The binder covers a patch on a carbohydrate-binding protein from a Bacillota bacterium, where a short helical stretch lies beside a tryptophan-bearing strand and a loop of small, mostly polar residues. All structures and binding effects here are computed predictions, with no experiments behind them.

Target sequence: MHLDDRISMEPGSPHKGQQTRLEYRGLLMQSGADAVWMHYGFDGWKNVRDKKMERGPYGTFQCSAEILGSQEMNFCFKDSANNWDNNSGQNWVVRLS

Starting minibinder, 84 residues: MSIRLEDGVLYLESGGKRVRLLKVLRGFKIPKNVDLFREALVNNARQAAQQEGDPDAEEAAEIIEAMSDEELARAAADVRRQLQ

A model of the two together, with the target as the first chain:
């Protein structure tokens, strides 16, 4: 499921305990970053974690994450120099099932 | 006010203050699209403002959002030349 032109997520509305696969093709990839981490949390940025993403087909970044919350997943991205793609400060917020 | 590159880091200089905007390291390319460049600068100023509670960083984000496309295009071109 495409959340926007930068983010794909499958399943797009996961539930607690489920794995979801994310694909990122946003600003950091377009700016040549060699490595990207997803910075994510749940239900208002609780249980915050960083997960290094793997380079996938066509040069996009991918990872899987377990859903640890009940209402929403919150996320943004950073490179190794701590340059952020945080959706112009809004971050991404995905409703959980 | 101006966007300056020093030691691989872009800053907004305004009123005798500096706000870190972006680190151009290891093949990081300044976006050719001015809207993407503005977004990159704003993203990082707002991240700093949120993480540090720094009112100077939020002000920097607002200044950058208000900059003309021409001003940002000149800044981007200057930075790209310095990185060659």
């Amino acid at each position: 499921m495409h959340l926007d032109d930068r983010i794909s997520m499958e399943p797009g509305s996961p539930h607690k305990g489920q794995q979801t696969r994310l694909e990122y093709r946003g600003l950091l990839m377009q700016s040549g970053a060699d490595a990207v981490w997803m910075h994510y949390g749940f239900d208002g940025w609780k249980n915050v974690r960083d997960k290094k993403m793997e380079r996938g087909p066509y040069g996009t970044f991918q990872c899987s994450a377990e859903i640890l919350g009940s209402q929403e997943m919150n996320f943004c991205f950073k490179d190794s120099a701590n340059n952020w793609d945080n959706n112009s400060g809004q971050n991404w917020v995905v409703r959980l099932s | 006010m101006s966007i300056r590159l020093e030691d691989g880091v872009l800053y907004l200089e305004s009123g005798g203050k500096r706000v870190r905007l972006l680190k151009v390291l290891r093949g990081f390319k300044i976006p050719k699209n001015v809207d993407l460049f503005r977004e990159a600068l704003v993203n990082n100023a707002r991240q700093a403002a949120q993480q540090e509670g720094d009112p100077d960083a939020e002000e920097a984000a607002e200044i950058i959002e208000a900059m003309s496309d021409e001003e940002l295009a000149r800044a981007a071109a200057d930075v790209r030349r310095q990185l060659q």

The binder meets this patch with strand 3, the loop after it and helix 1. Each design makes one or more swaps in the parent, the best binder so far, which at first is the starting sequence.

The first design combines L25F in the binder's loop with A40P and N43K in helix 1. In the parent, L25 touches target A81, A40 touches target L27, and N43 hydrogen-bonds to target N86 and S88. The swaps seem to hurt predicted binding badly. The binder can no longer be placed reliably, perhaps because proline disrupts the helix or lysine fits the target loop poorly.

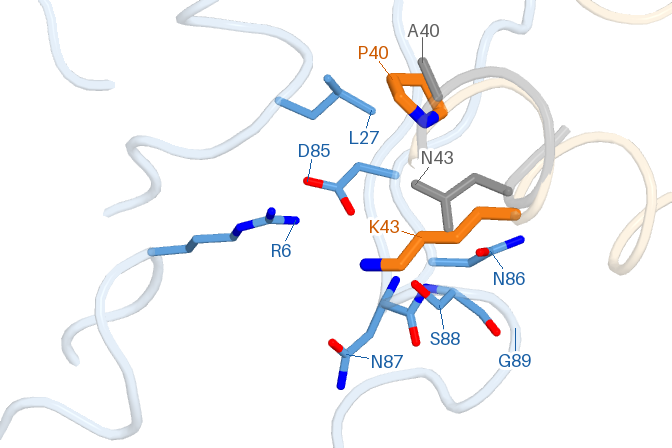
N43K and A40P laid onto the parent's pose near target L27, N86 and S88, with old side chains gray, new ones orange and target residues blue. Dashes in these pictures mark polar contacts in a single prediction; the text goes by what most predictions agree on, which may be fewer bonds.

K23P, G27A and K29L alter strand 3 and the loop. The backbones of K23 and K29 hydrogen-bond to target N83 and S31 respectively, while G27 grazes target S31 and G32. Predicted affinity falls steeply, and the new contacts are uncertain. Proline lacks an amide hydrogen and may distort the strand, though its effect is not isolated.

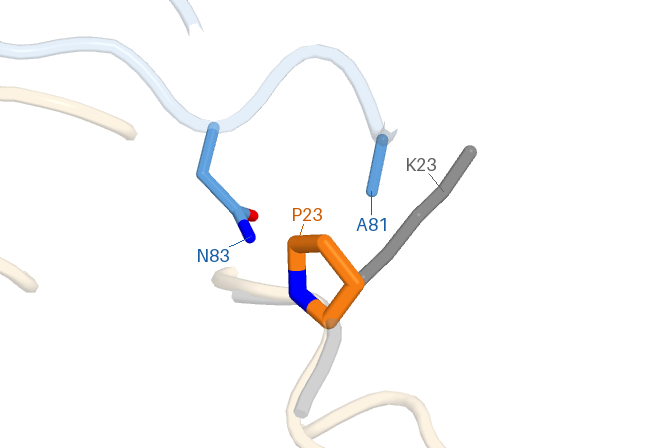
K23P laid onto the parent's pose beside target A81 and N83.

E39K and N44L both sit in helix 1. E39 forms a salt bridge with target R6, and N44 lies against target N83 and W84, hydrogen-bonding to the latter's backbone. If tested, this design should come out far behind the parent. No dependable complex emerges. Lysine may repel R6, and a leucine side chain cannot supply the hydrogen bond.

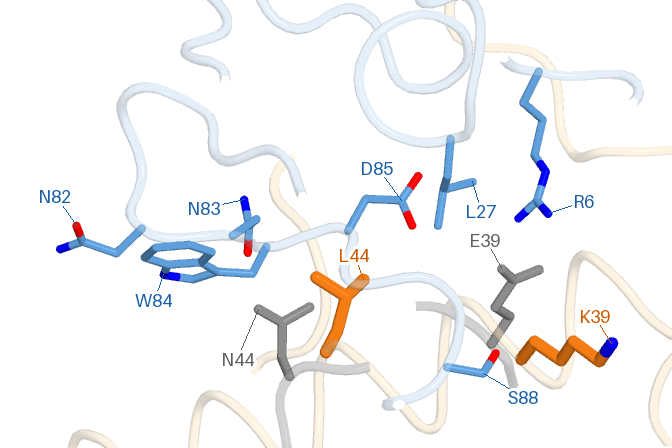
N44L and E39K with target R6, N83, W84 and D85.

L22Q in strand 3 accompanies L25F and K29D in the loop. The old residues meet target N83, A81 and S31 respectively. The binder's modelled hold loosens greatly. Its position becomes unclear, so contacts cannot show which swap is responsible.

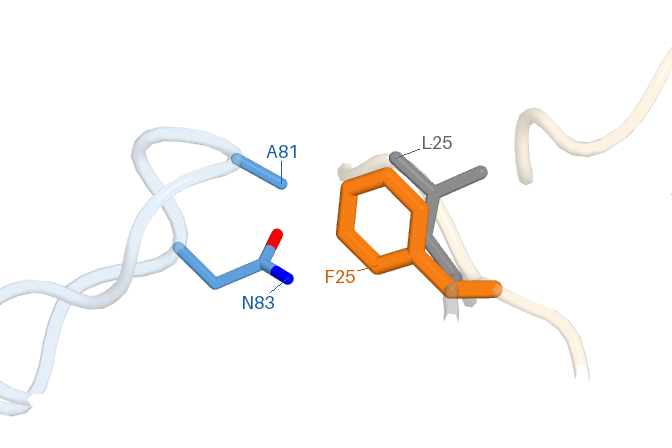
L25F laid onto the parent's pose near target A81 and N83.

N44H alone replaces the asparagine that bonds to the backbone of target W84. It seems to hurt predicted binding severely, leaving no reliable placement. Histidine can also hydrogen-bond, which suggests that this site depends on the size and geometry of asparagine as well as its polarity.

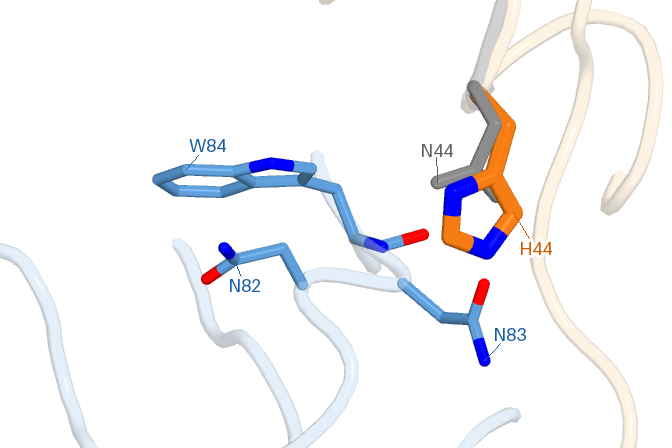
N44H laid onto the parent's pose beside target N82, N83 and W84.

L22M, K29V and E39P span the strand, loop and helix, where the parent contacts target N83, S31 and R6 respectively. Computed affinity falls sharply, and the binding arrangement is unresolved. Proline removes the salt-bridging acid and may bend helix 1, but the other swaps could contribute.

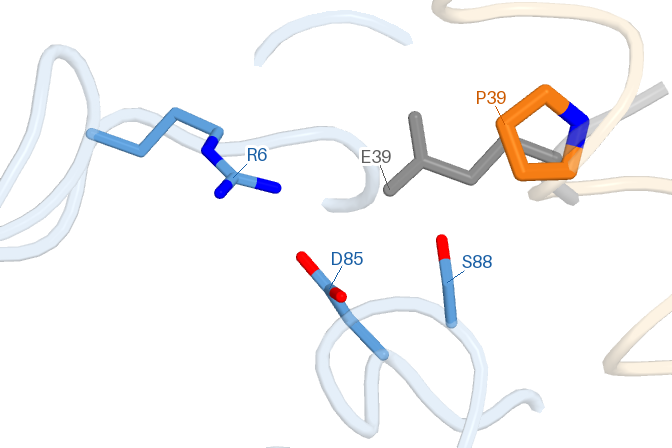
E39P with target R6, D85 and S88.

E39F changes only the glutamate, which pairs with target R6 but also sits near the like charge of target D85. In a test, it should finish well behind the parent. The model finds no convincing fit. Any relief from repulsion by D85 is apparently outweighed by losing the salt bridge or adding a bulky ring.

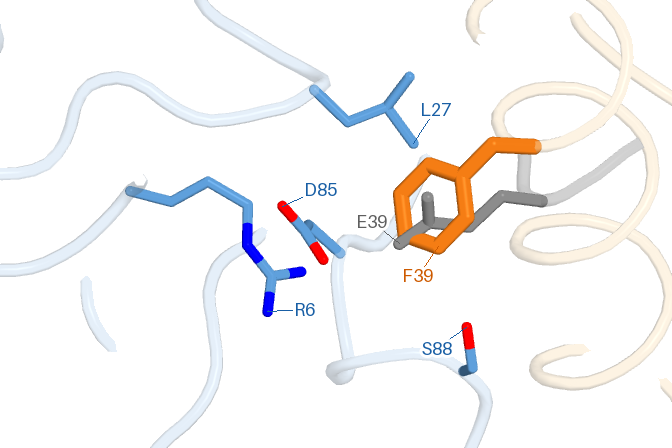
E39F among target R6, L27, D85 and S88.

F28L and K29H change loop residues that meet target S31. With them comes Q47F in helix 1, where glutamine rests against target W84 and hydrogen-bonds to target N86. The predicted hold loosens plainly, though less than in the preceding designs. The new contacts cannot be trusted, but a smaller residue at binder position 28 may cover S31 less well.

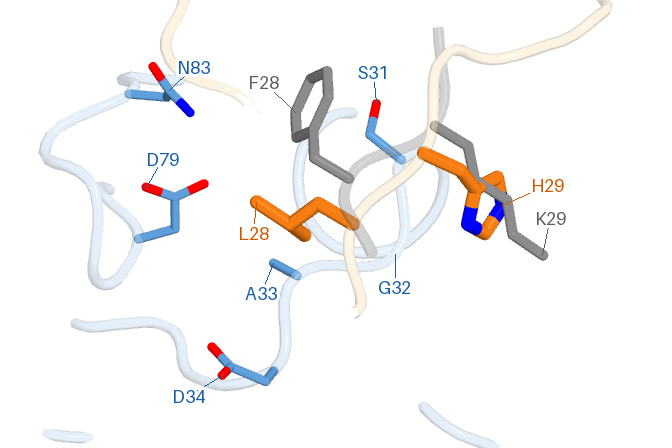
F28L and K29H near target S31, G32 and N83.

N43Y replaces the helix residue that nestles against target N86 and bonds to the backbone of target S88. This single swap seems very harmful to predicted binding. The complex is poorly defined, probably because tyrosine is too large to reproduce a short amide's close fit against the target loop.

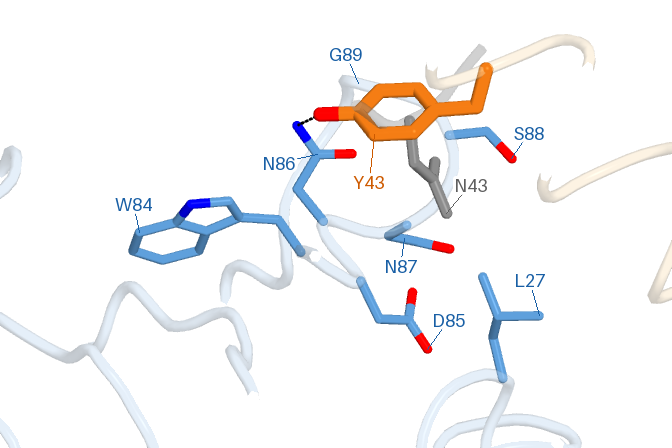
N43Y beside target L27, N86, N87 and S88.

K29V and Q47L put hydrophobic side chains where K29 pairs backbone to backbone with target S31 and Q47 contacts target W84 and N86. Expected affinity drops a long way, with no clear docking position. Losing the polar group at binder position 47 is a plausible cause, and branched valine could also reshape the loop.

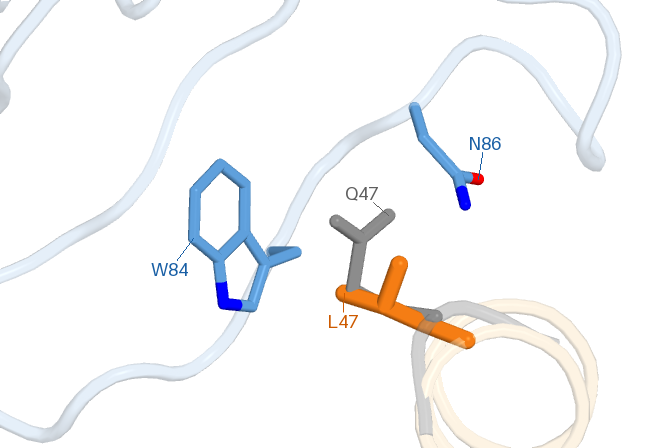
Q47L with target W84 and N86.

F28L, A40I and N44K come together. F28 touches target S31, A40 faces target L27, and N44 bonds to target W84. If tested, the design should trail the parent by a wide margin. Its placement is uncertain. Isoleucine may crowd L27, although N44H suggests that losing the asparagine could be enough.

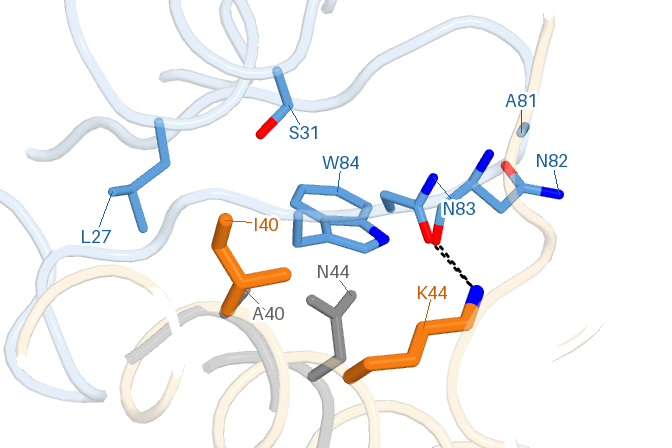
N44K and A40I with target L27, N83 and W84.

Q47K alone puts a positive charge where glutamine meets target W84 and N86. The computed hold loosens greatly, and no trustworthy interface remains. Lysine is longer and cannot accept a hydrogen bond, so a neutral polar group may suit this spot better.

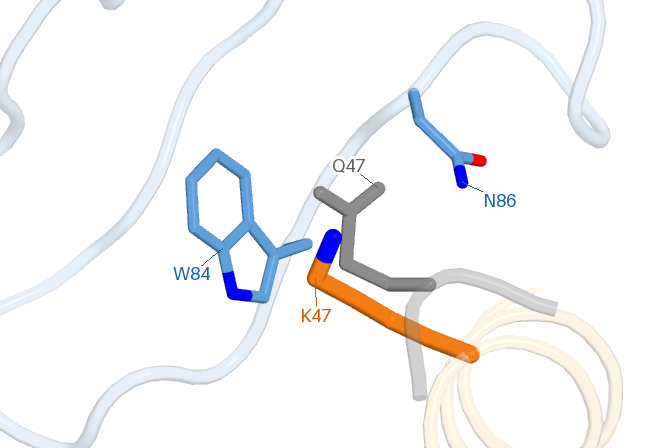
Q47K beside target W84 and N86.

N43K is paired with Q51S farther along helix 1. N43 engages target N86 and S88, whereas Q51 only brushes target W84. The pair seems to hurt predicted binding heavily, and the binder finds no settled position. N43K is the likelier cause, given how much more closely the asparagine engages the target.

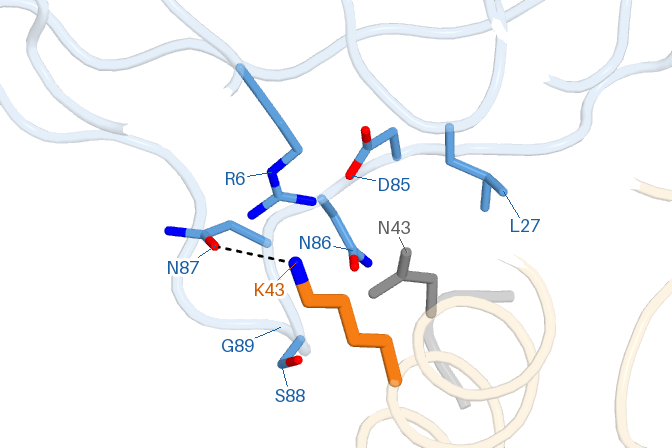
N43K near target D85, N86, N87 and S88.

E39D, N44I and Q50R replace helix residues that bond, respectively, to target R6 and the backbones of target W84 and G89. Predicted affinity falls far below the parent's. The new geometry is unreliable, but aspartate may be too short to reach R6, and isoleucine has no side-chain group to bond with W84.

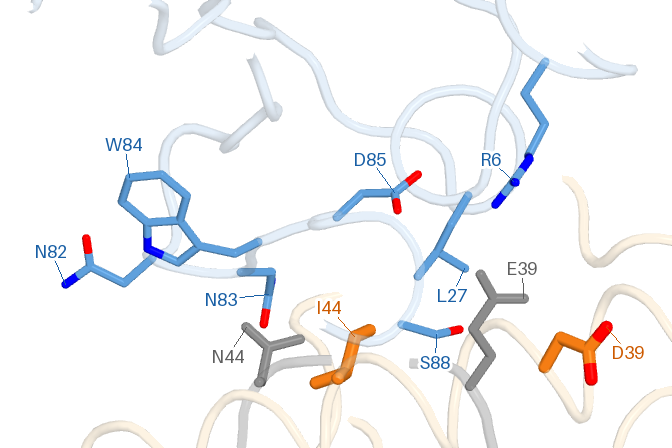
N44I and E39D with target R6, N83 and W84.

K23L and Q47Y change a strand residue touching target A81 and N83 and a helix residue touching target W84 and N86. A test should put this design far behind the parent, which is still the starting sequence. With no credible complex to inspect, the loss cannot be assigned to either swap.

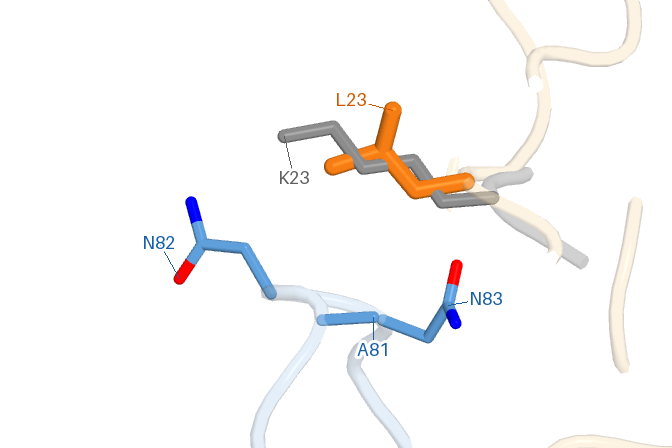
K23L beside target A81, N82 and N83.

R18E and K23R both lie in strand 3. R18 has no consistent target contact, while K23 leans on target A81 and bonds through its backbone to target N83. The predicted hold tightens, and this design becomes the parent. R23 keeps those contacts and adds a hydrogen bond to the backbone of A81. Binder F28 now reaches target N83, while binder L25 leaves A81. Arginine's longer reach and extra donors may explain the gain, though R18E could contribute indirectly.

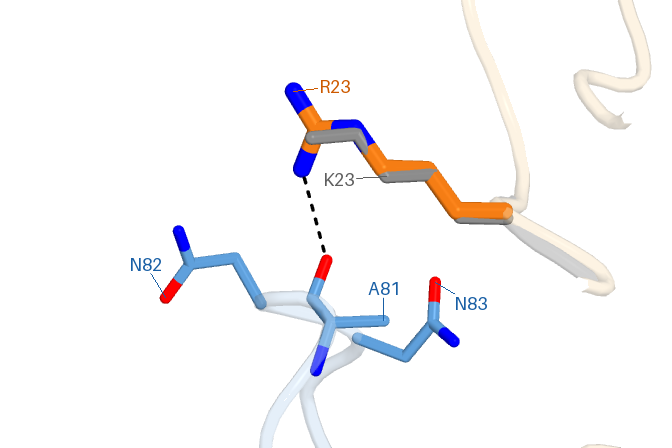
K23R beside target A81, N82 and N83.

E39W and Q47F place aromatic rings in helix 1, where the parent pairs with target R6 and contacts target W84 and N86. They seem to hurt predicted binding badly and are not kept. The binder's position is again uncertain. As with E39F, trading the salt bridge for bulk is a likely cause, and F47 also lacks a polar group.

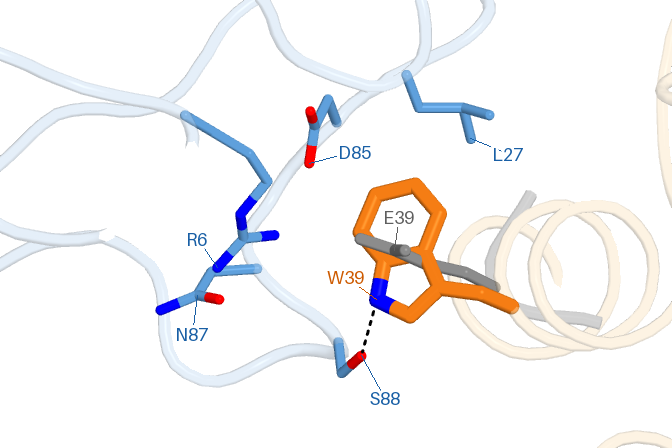
E39W among target R6, L27, D85 and S88.

R26S shortens a loop residue that only skims target D34, S80 and A81. Computed affinity rises, and the swap joins R18E and K23R in the parent. S26 lightly touches target A81 and N83. Elsewhere, binder V42 meets target S88, and binder N43 loses hydrogen bonds to the backbones of target N86 and N87. These contacts do not readily explain the improvement.

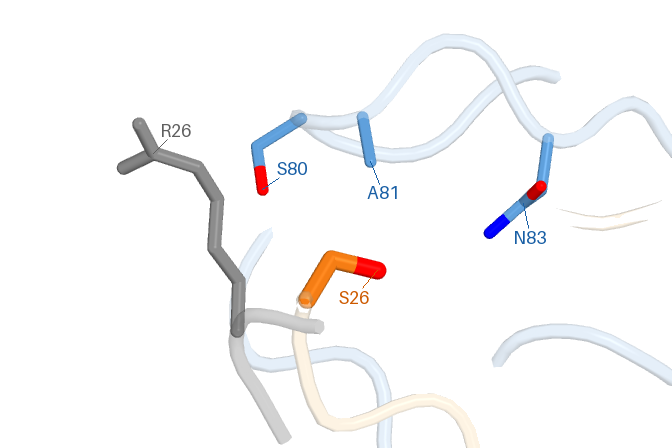
R26S near target S80, A81 and N83.

R46Y, Q47H and Q50N cluster in helix 1. R46 bonds to the backbone of target S88 and touches target G89, Q47 contacts target W84 and N86, and Q50 bonds to the backbone of G89. If tested, this design should come out ahead of the parent, so its swaps are kept. Y46 lies against S88 and G89, H47 both touches and hydrogen-bonds to W84, and N50 only grazes G89. Binder L36 gains contact with target Q30, and binder E39 and N43 with target L27, while binder V42 leaves S88. The rings may fit this surface more snugly while retaining polar groups, but no single swap can take the credit.

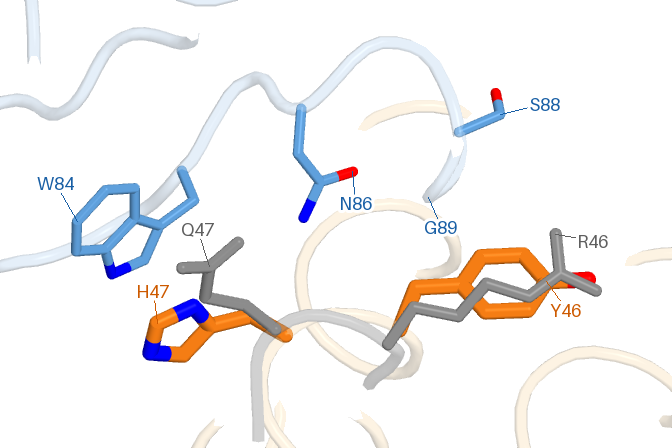
R46Y and Q47H with target W84, N86, S88 and G89.

The best design overall carries R18E, K23R, R26S, R46Y, Q47H and Q50N, and is predicted to bind far better than the starting sequence.

Final sequence: MSIRLEDGVLYLESGGKEVRLLRVLSGFKIPKNVDLFREALVNNAYHAANQEGDPDAEEAAEIIEAMSDEELARAAADVRRQLQ

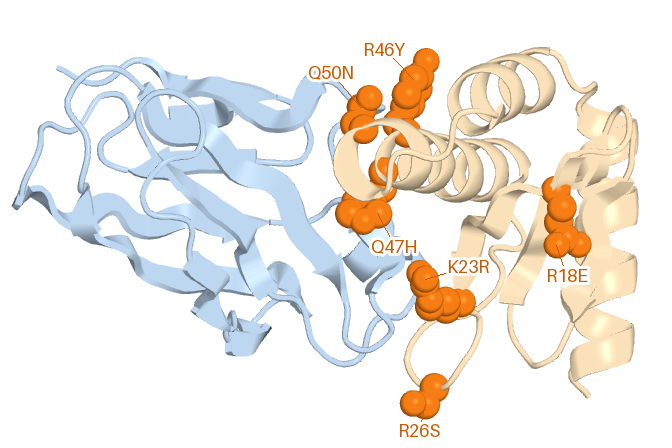
The whole final complex, with the target pale blue, the binder pale orange and side chains that differ from the start as orange spheres.

The predictions favor a binder whose helix presents closely fitted polar side chains: glutamate at 39 for target R6, asparagine at 43 for the target backbone from N86 to S88, and asparagine at 44 for target N83 and W84. Every design that replaces one of these fares far worse, including a single swap at each. Nearby, binder L36 and A40 give target L27 nonpolar cover. Farther along, tyrosine at 46 over target S88 and G89 and histidine at 47 against W84 are favored as a set with N50. Glutamine also serves at 47, whereas lysine is strongly disfavored. Leucine, phenylalanine and tyrosine there appear only in losing combinations.

On the strand and loop, the predictions favor keeping the backbone hydrogen bonds from binder position 23 to target N83 and from 29 to target S31, with binder L22 and F28 against N83. Arginine at 23, introduced together with E18, can also reach the target backbone, at N82 in the final model. Serine does better than arginine at the peripheral position 26. The main thing to avoid is trading the helix's fitted polar residues for bulky or positively charged ones. Proline in the contacting helix or strand also looks risky, although it is never tried alone.